Mutating a minibinder against a Bacteroidales winged helix-turn-helix protein

The starting design is a helical minibinder of 78 residues, modelled with its second and third helices, the end of its fourth and its tail against the target. That target is a winged helix-turn-helix domain-containing protein from Bacteroidales, possibly a single domain of it.

Target sequence: MMEKTKIGVNAGKVWRILNEKGELSMFDLCRDLGLTFEDVVLAIGWLARENKIFLRKRDEMLFASIENIEFTFG

Starting design: SAETQRKINEVAAKLSPEDAREMYRNLARVRRRFERVLGNDGDAELVEDMYSQFVTFFTKAILADGFRAAARRFVSPQ

The predicted pose of the binder on its target:
């Protein structure tokens, strides 16, 4: 019950920082938002279910980004 | 996965019985939350990937810094 509210609040924090900084790793999100790894994963999952972020796996770590349209792809 | 469970059991065996019990309780709750949030629409692969990531880095942190320090960084308070 209150769990959904807390996840939604954290998802908003994640959304805003990704808009500011672009792609960040799960640890970058923990550091920059002051959240535990568990809370970051849950926020990411919430956003991913709503198709609001893109996830990539690099060097055994997940990175999150908001899909931005850039028209200068070489 | 069985590999993830073996990893958990190996690290738990190195902890005090009290810390091991708390580790298992925390992991069961974390898994359940991941399933609830991420597992809708049959996305079991995402749940397993993210839980495996959690376990991998949590267990490394336990071995490096001790259970309490690792839990503060990884596990949300109730």
């Amino acid at each position: 019950m209150m769990e959904k509210t807390k996840i939604g609040v954290n998802a908003g924090k994640v959304w805003r920082i990704l808009n500011e900084k672009g792609e960040l790793s799960m640890f970058d999100l923990c550091r920059d938002l002051g959240l535990t790894f568990e809370d970051v994963v849950l926020a990411i999952g919430w956003l991913a279910r709503e198709n609001k972020i893109f996830l990539r796996k690099r060097d055994e770590m997940l990175f999150a980004s908001i899909e931005n349209i850039e028209f200068t792809f070489g | 996965s069985a590999e993830t469970q073996r990893k958990i059991n190996e690290v738990a065996a190195k902890l005090s019985p009290e810390d091991a019990r708390e580790m298992y309780r925390n992991l069961a709750r974390v898994r359940r939350r991941f399933e609830r949030v991420l597992g809708n629409d049959g996305d079991a692969e995402l749940v397993e990937d993210m839980y495996s990531q959690f376990v991998t880095f949590f267990t490394k942190a336990i071995l490096a810094d001790g259970f309490r320090a690792a839990a503060r960084r990884f596990v949300s308070p109730q």

On binder helix 2, R29, R33 and R36 form salt bridges with the target's E3 or E38, while V30, F34, V37 and L38 lie along a target helix bearing E38, V41, L42, G45 and W46. On helix 3, M50, Q53, F54 and F57 reach the target's F27, F37, E38, V41 and the stretch from E60 to L62. Binder R73, F74 and S76 add hydrogen bonds to target residues T36 through D39.

Nothing here was measured in a lab: the structures and the effect of each mutation are computed predictions. Each trial mutates the binder and is compared with the current lead, the best design up to that point.

1. If the binder carried L38->N, would its predicted binding get stronger? No, it is predicted to stay about the same. The leucine on helix 2 rests against target G45, whereas the asparagine only grazes target G45, W46 and R49. Elsewhere, binder Q53 gains contact with target M61 and a hydrogen bond to the backbone of target L62, which may offset the lost packing. The starting design remains the current lead.

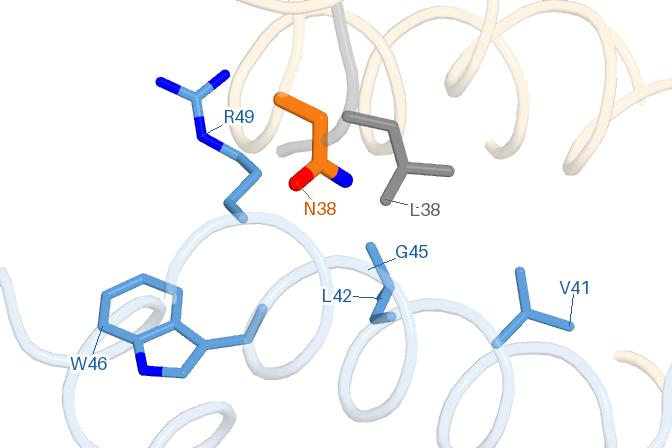
Binder L38->N, with the old side chain in gray, the new one in orange, and target V41, L42, G45, W46 and R49 in blue. These views use one predicted model apiece and draw its polar contacts as dashes; the text follows the consensus of the predictions, so the two can differ.

2. Should R36->M take priority when choosing which binders to make? There is no particular reason, as computed binding is essentially unchanged. Methionine gives up the salt bridge from this helix 2 position to target E3 and hardly reaches that residue. Binder K60 meanwhile pairs with target E60, and binder R33 settles against target E38. The lost bridge seems either dispensable or compensated, and R36 stays.

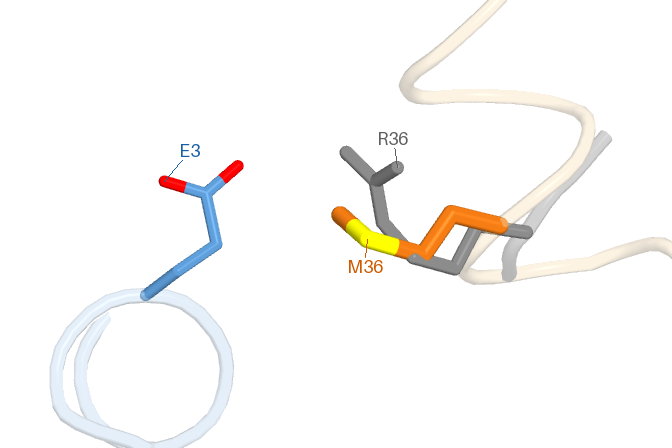
Binder R36->M beside target E3.

3. Say we engineer F34->W into the binder: gain, loss, or no real change in modelled binding? A gain is predicted. Tryptophan keeps the phenylalanine's contacts from helix 2 to target V41 and L42, and also lies against target E38, which binder F54 stops touching. Unlike phenylalanine, it has a ring NH, and it hydrogen bonds to the backbone of that glutamate. The added reach may be what helps in this background. The W34 variant becomes the current lead.

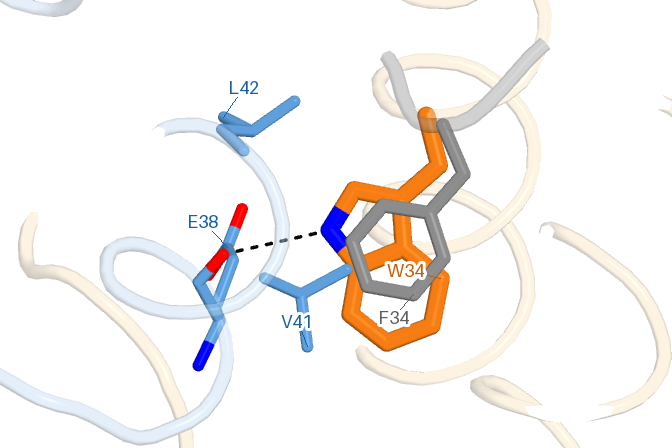
Binder F34->W with target E38, V41 and L42.

4. What is the verdict on F57->Q: a help, a hindrance, or neither for predicted binding? Neither, really. Glutamine at this helix 3 position touches target F27 and M61, as phenylalanine does, and binder F54 regains its contact with target E38. An aromatic ring is apparently not required to cover this patch. The current lead keeps F57.

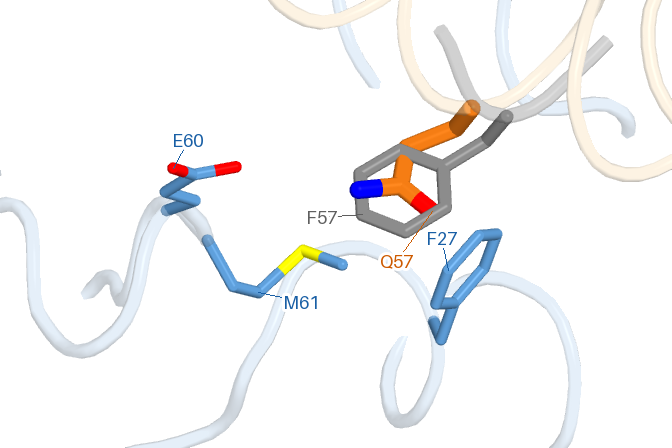
Binder F57->Q with target F27, E60 and M61.

5. Would a binder carrying V30->T be expected to hold the target more tightly? No, predicted binding weakens sharply instead. Both side chains sit on helix 2 against target E38, so the contacts do not explain the drop. Threonine has nearly the shape of valine but trades a methyl group for a hydroxyl, which could be costly if the site is shielded from water. V30 is retained.

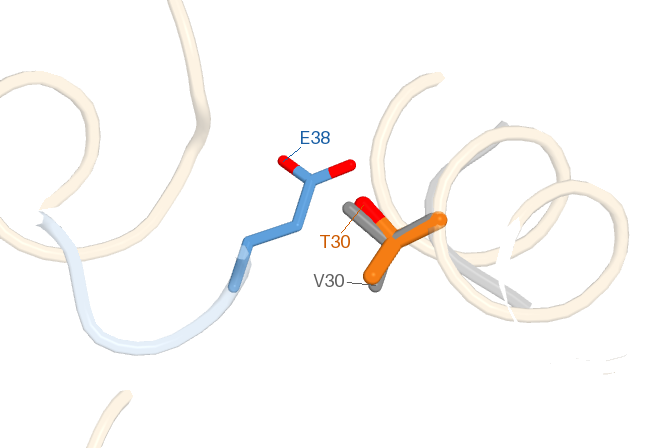
Binder V30->T next to target E38.

6. Does R33->A deserve a place near the front of the queue? No, move it well back, because computed binding falls steeply. In the current lead this helix 2 arginine forms salt bridges with target E3, E38 and D39 and leans on target L42, though it also lies near the like charge of target K6. Alanine merely brushes L42.

The losses spread, as binder W34 gives up its hydrogen bond to the target backbone and binder V37 parts from target I7 and W46. The arginine probably both matches the acidic patch and helps seat its helix, and it stays.

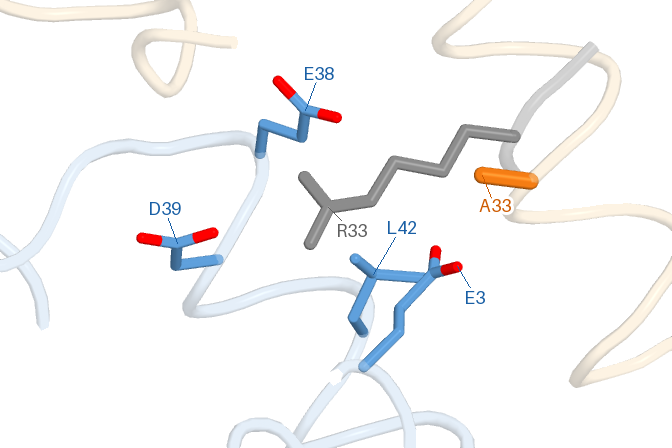
Binder R33->A with target E3, E38, D39 and L42.

7. Suppose we build in L38->H: does predicted binding gain, lose, or hold steady? It loses. Leucine in the current lead contacts target L42 and G45. Histidine keeps those contacts, hydrogen bonds to the L42 backbone and reaches target W46, while binder V37 loses its own contact with W46. A bulky polar ring may fit this largely nonpolar surface poorly and disturb its neighbour, despite the added contacts. L38 stays.

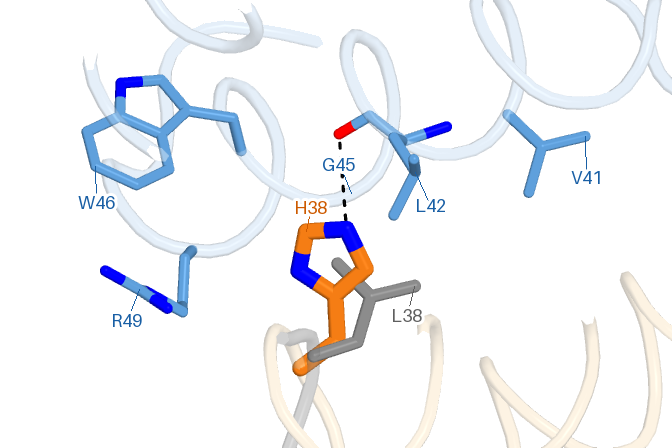
Binder L38->H among target V41, L42, G45, W46 and R49.

8. Is D49->L a help, a hindrance, or neither for modelled binding? It is a predicted help. The aspartate on helix 3 has no consistent contact with the target, whereas leucine meets L62 on a target strand. Replacing a charged group with a hydrocarbon side chain plausibly extends the hydrophobic interface to this leucine. The new current lead carries both W34 and L49.

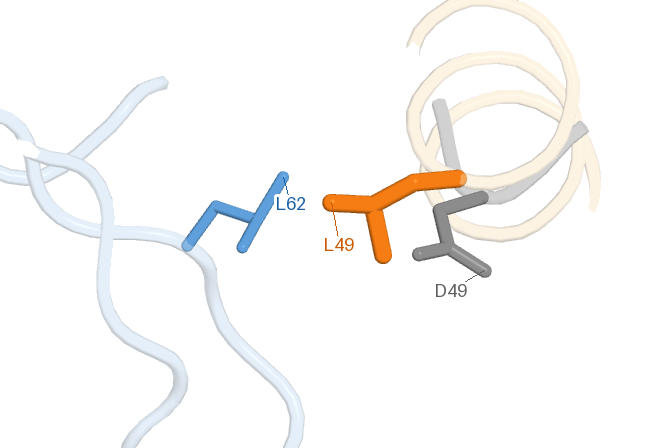
Binder D49->L beside target L62.

9. With V75->T in place, would computed binding strengthen? No, it is predicted to weaken. This residue lies in the binder's tail and only skims target T36 and E38, whether it is valine or threonine, so the contacts offer no explanation. Its neighbours F74 and S76 both hydrogen bond to the target, and an effect on the tail's conformation is conceivable. The mutation is dropped.

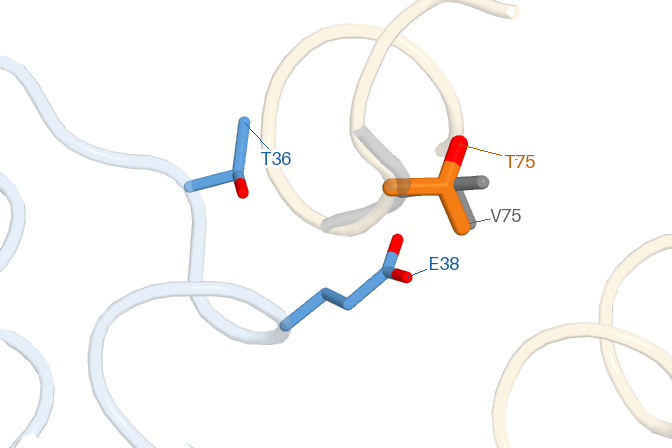
Binder V75->T near target T36 and E38.

10. Is N40->P worth prioritizing? Not especially, since expected binding is about the same. The position is in the loop between binder helices 2 and 3, and neither residue makes lasting contact with the target. Proline restricts the backbone, which this loop appears to tolerate without benefit. The current lead keeps N40.

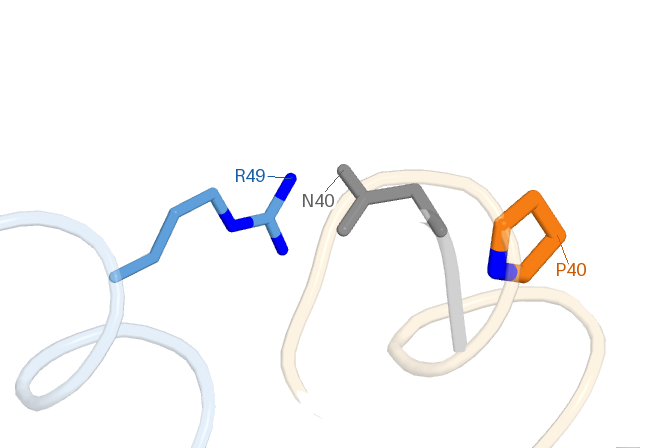
Binder N40->P with target R49.

11. Say we put F57->Q into the current lead, which now has L49: gain, loss, or no real change in predicted binding? A gain. Glutamine preserves the contacts with target F27 and M61, adds target F37, and hydrogen bonds to the backbone of target E60. Further off, binder L38 meets target W46, binder D43 meets target R49, and binder L46 meets target G45. In exchange, binder W34 loses its hydrogen bond and binder M50 leaves target I44 and L62.

The same mutation is neutral in trial 4, and the backgrounds differ only at binder position 49. Perhaps L49 positions helix 3 so that the amide can reach the target loop. Q57 is carried forward with W34 and L49.

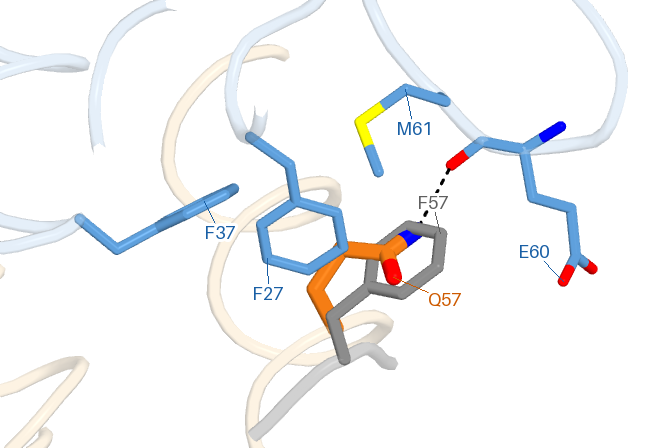
Binder F57->Q with target F27, F37, E60 and M61.

12. How does L38->M rate for computed binding: help, hindrance, or neither? It is a hindrance. Leucine now touches target L42, G45 and W46, and its backbone hydrogen bonds to target R49. Methionine retains only G45, and binder M50 shifts from target G45 to I44 and L62. Since histidine also does worse while asparagine is tolerated, albeit in different backgrounds, the site may prefer a side chain of about leucine's length and shape. L38 is kept.

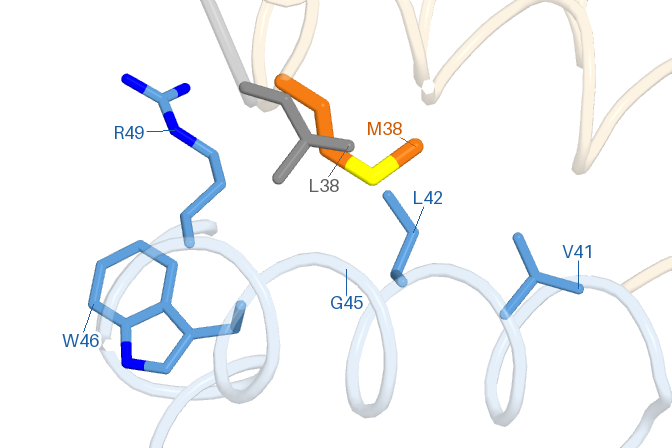
Binder L38->M among target V41, L42, G45, W46 and R49.

13. If the binder carried W34->F, restoring the starting residue, would modelled binding get stronger? Yes, it is predicted to. Phenylalanine holds on to target V41 and L42 and lets go of target E38. Binder M50 gains target I44, while binder L46 loses target A48. The tryptophan's hydrogen bond from trial 3 is already absent in the current lead, so its extra bulk may no longer bring any advantage. The variant with F34, L49 and Q57 becomes the current lead.

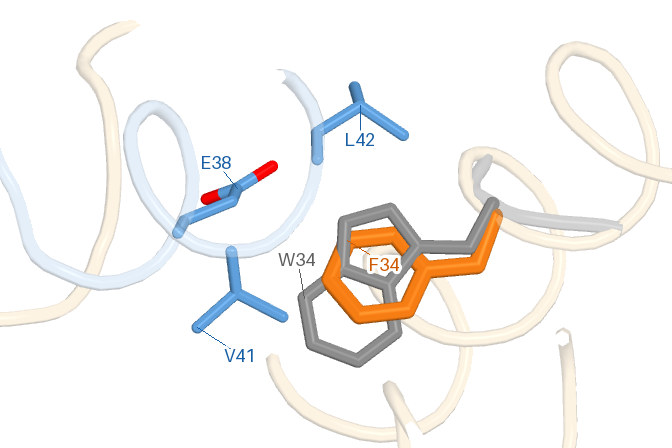
Binder W34->F with target E38, V41 and L42.

14. Should L49->I be favored when picking binders to make? There is little reason, as predicted binding hardly moves. Isoleucine, which branches closer to the backbone, makes only glancing contact with target L62 where leucine sits against it. This suggests that the benefit in trial 8 could owe something to removing the aspartate as well as to close packing. L49 remains.

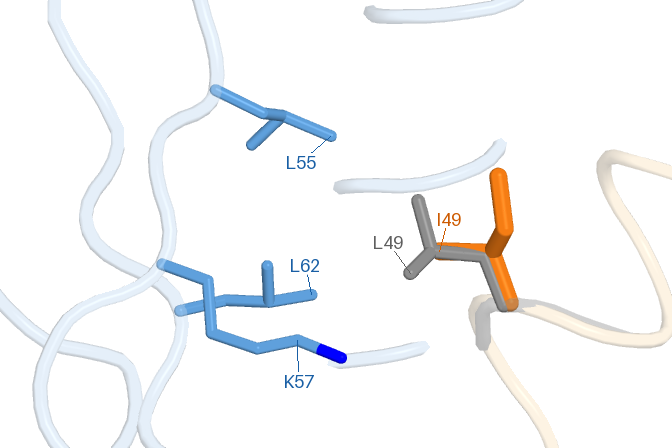
Binder L49->I with target L55, K57 and L62.

15. Imagine adding A69->E: is the expected result a gain, a loss, or no real change in binding? No real change is predicted. Neither alanine nor glutamate at this helix 4 position engages the target, so the new charge probably has no partner across the interface. The current lead keeps A69.

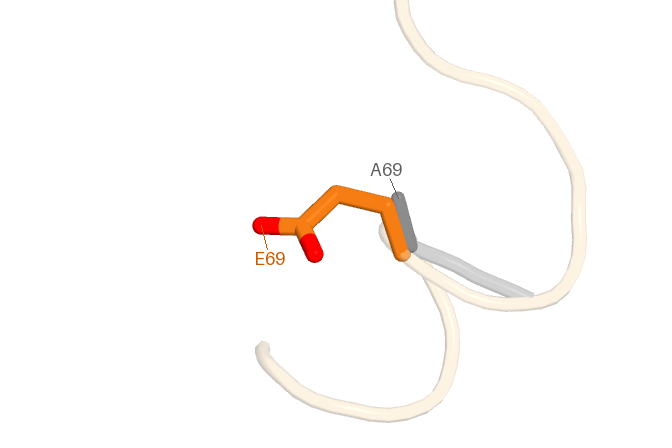
Binder A69->E, with no target residue close enough to be drawn.

16. Would you call K60->R a help, a hindrance, or neither for predicted binding? Neither. The lysine on helix 3 forms a salt bridge with target E60, and arginine keeps that bridge while also lying against the glutamate. Either positive side chain seems to serve, and K60 stays.

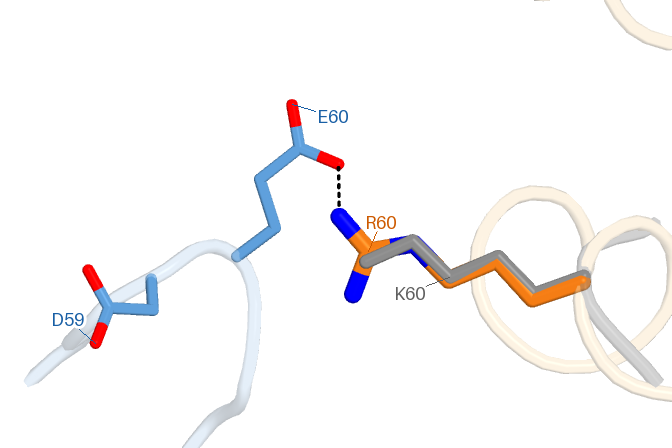
Binder K60->R near target D59 and E60.

The best design overall is the variant from trial 13. It differs from the start by D49->L and F57->Q, ranks far above it in predicted binding, and has a confidently modelled interface.

Final design: SAETQRKINEVAAKLSPEDAREMYRNLARVRRRFERVLGNDGDAELVELMYSQFVTQFTKAILADGFRAAARRFVSPQ

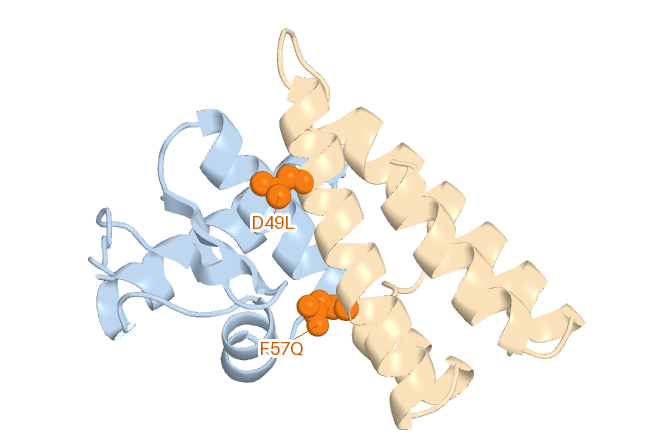
The whole final complex, with the target in pale blue, the binder in pale orange, and the side chains that differ from the start as orange spheres.

The predictions favor a binder that answers the target's acidic patch of E3, E38 and D39 with arginine at position 33, and covers the target helix from E38 to W46 with nonpolar side chains at 30, 34, 37 and 38. Valine suits position 30 and leucine suits 38. At 34 the better aromatic residue depends on context, with phenylalanine preferred once L49 and Q57 are present.

On binder helix 3, they favor leucine or isoleucine at 49, facing target L62. Alongside L49, they favor glutamine at 57, where it can touch target F27, F37 and M61 and hydrogen bond to the backbone of target E60. Lysine and arginine serve equally at binder position 60. Binder R73, F74 and S76 hydrogen bond to the target in both the starting and final models, though no trial tests them.

The predictions weigh most heavily against alanine at binder position 33 and threonine at 30, and also against histidine or methionine at 38 and threonine at 75. They are indifferent to the substitutions tried at 36, 40 and 69.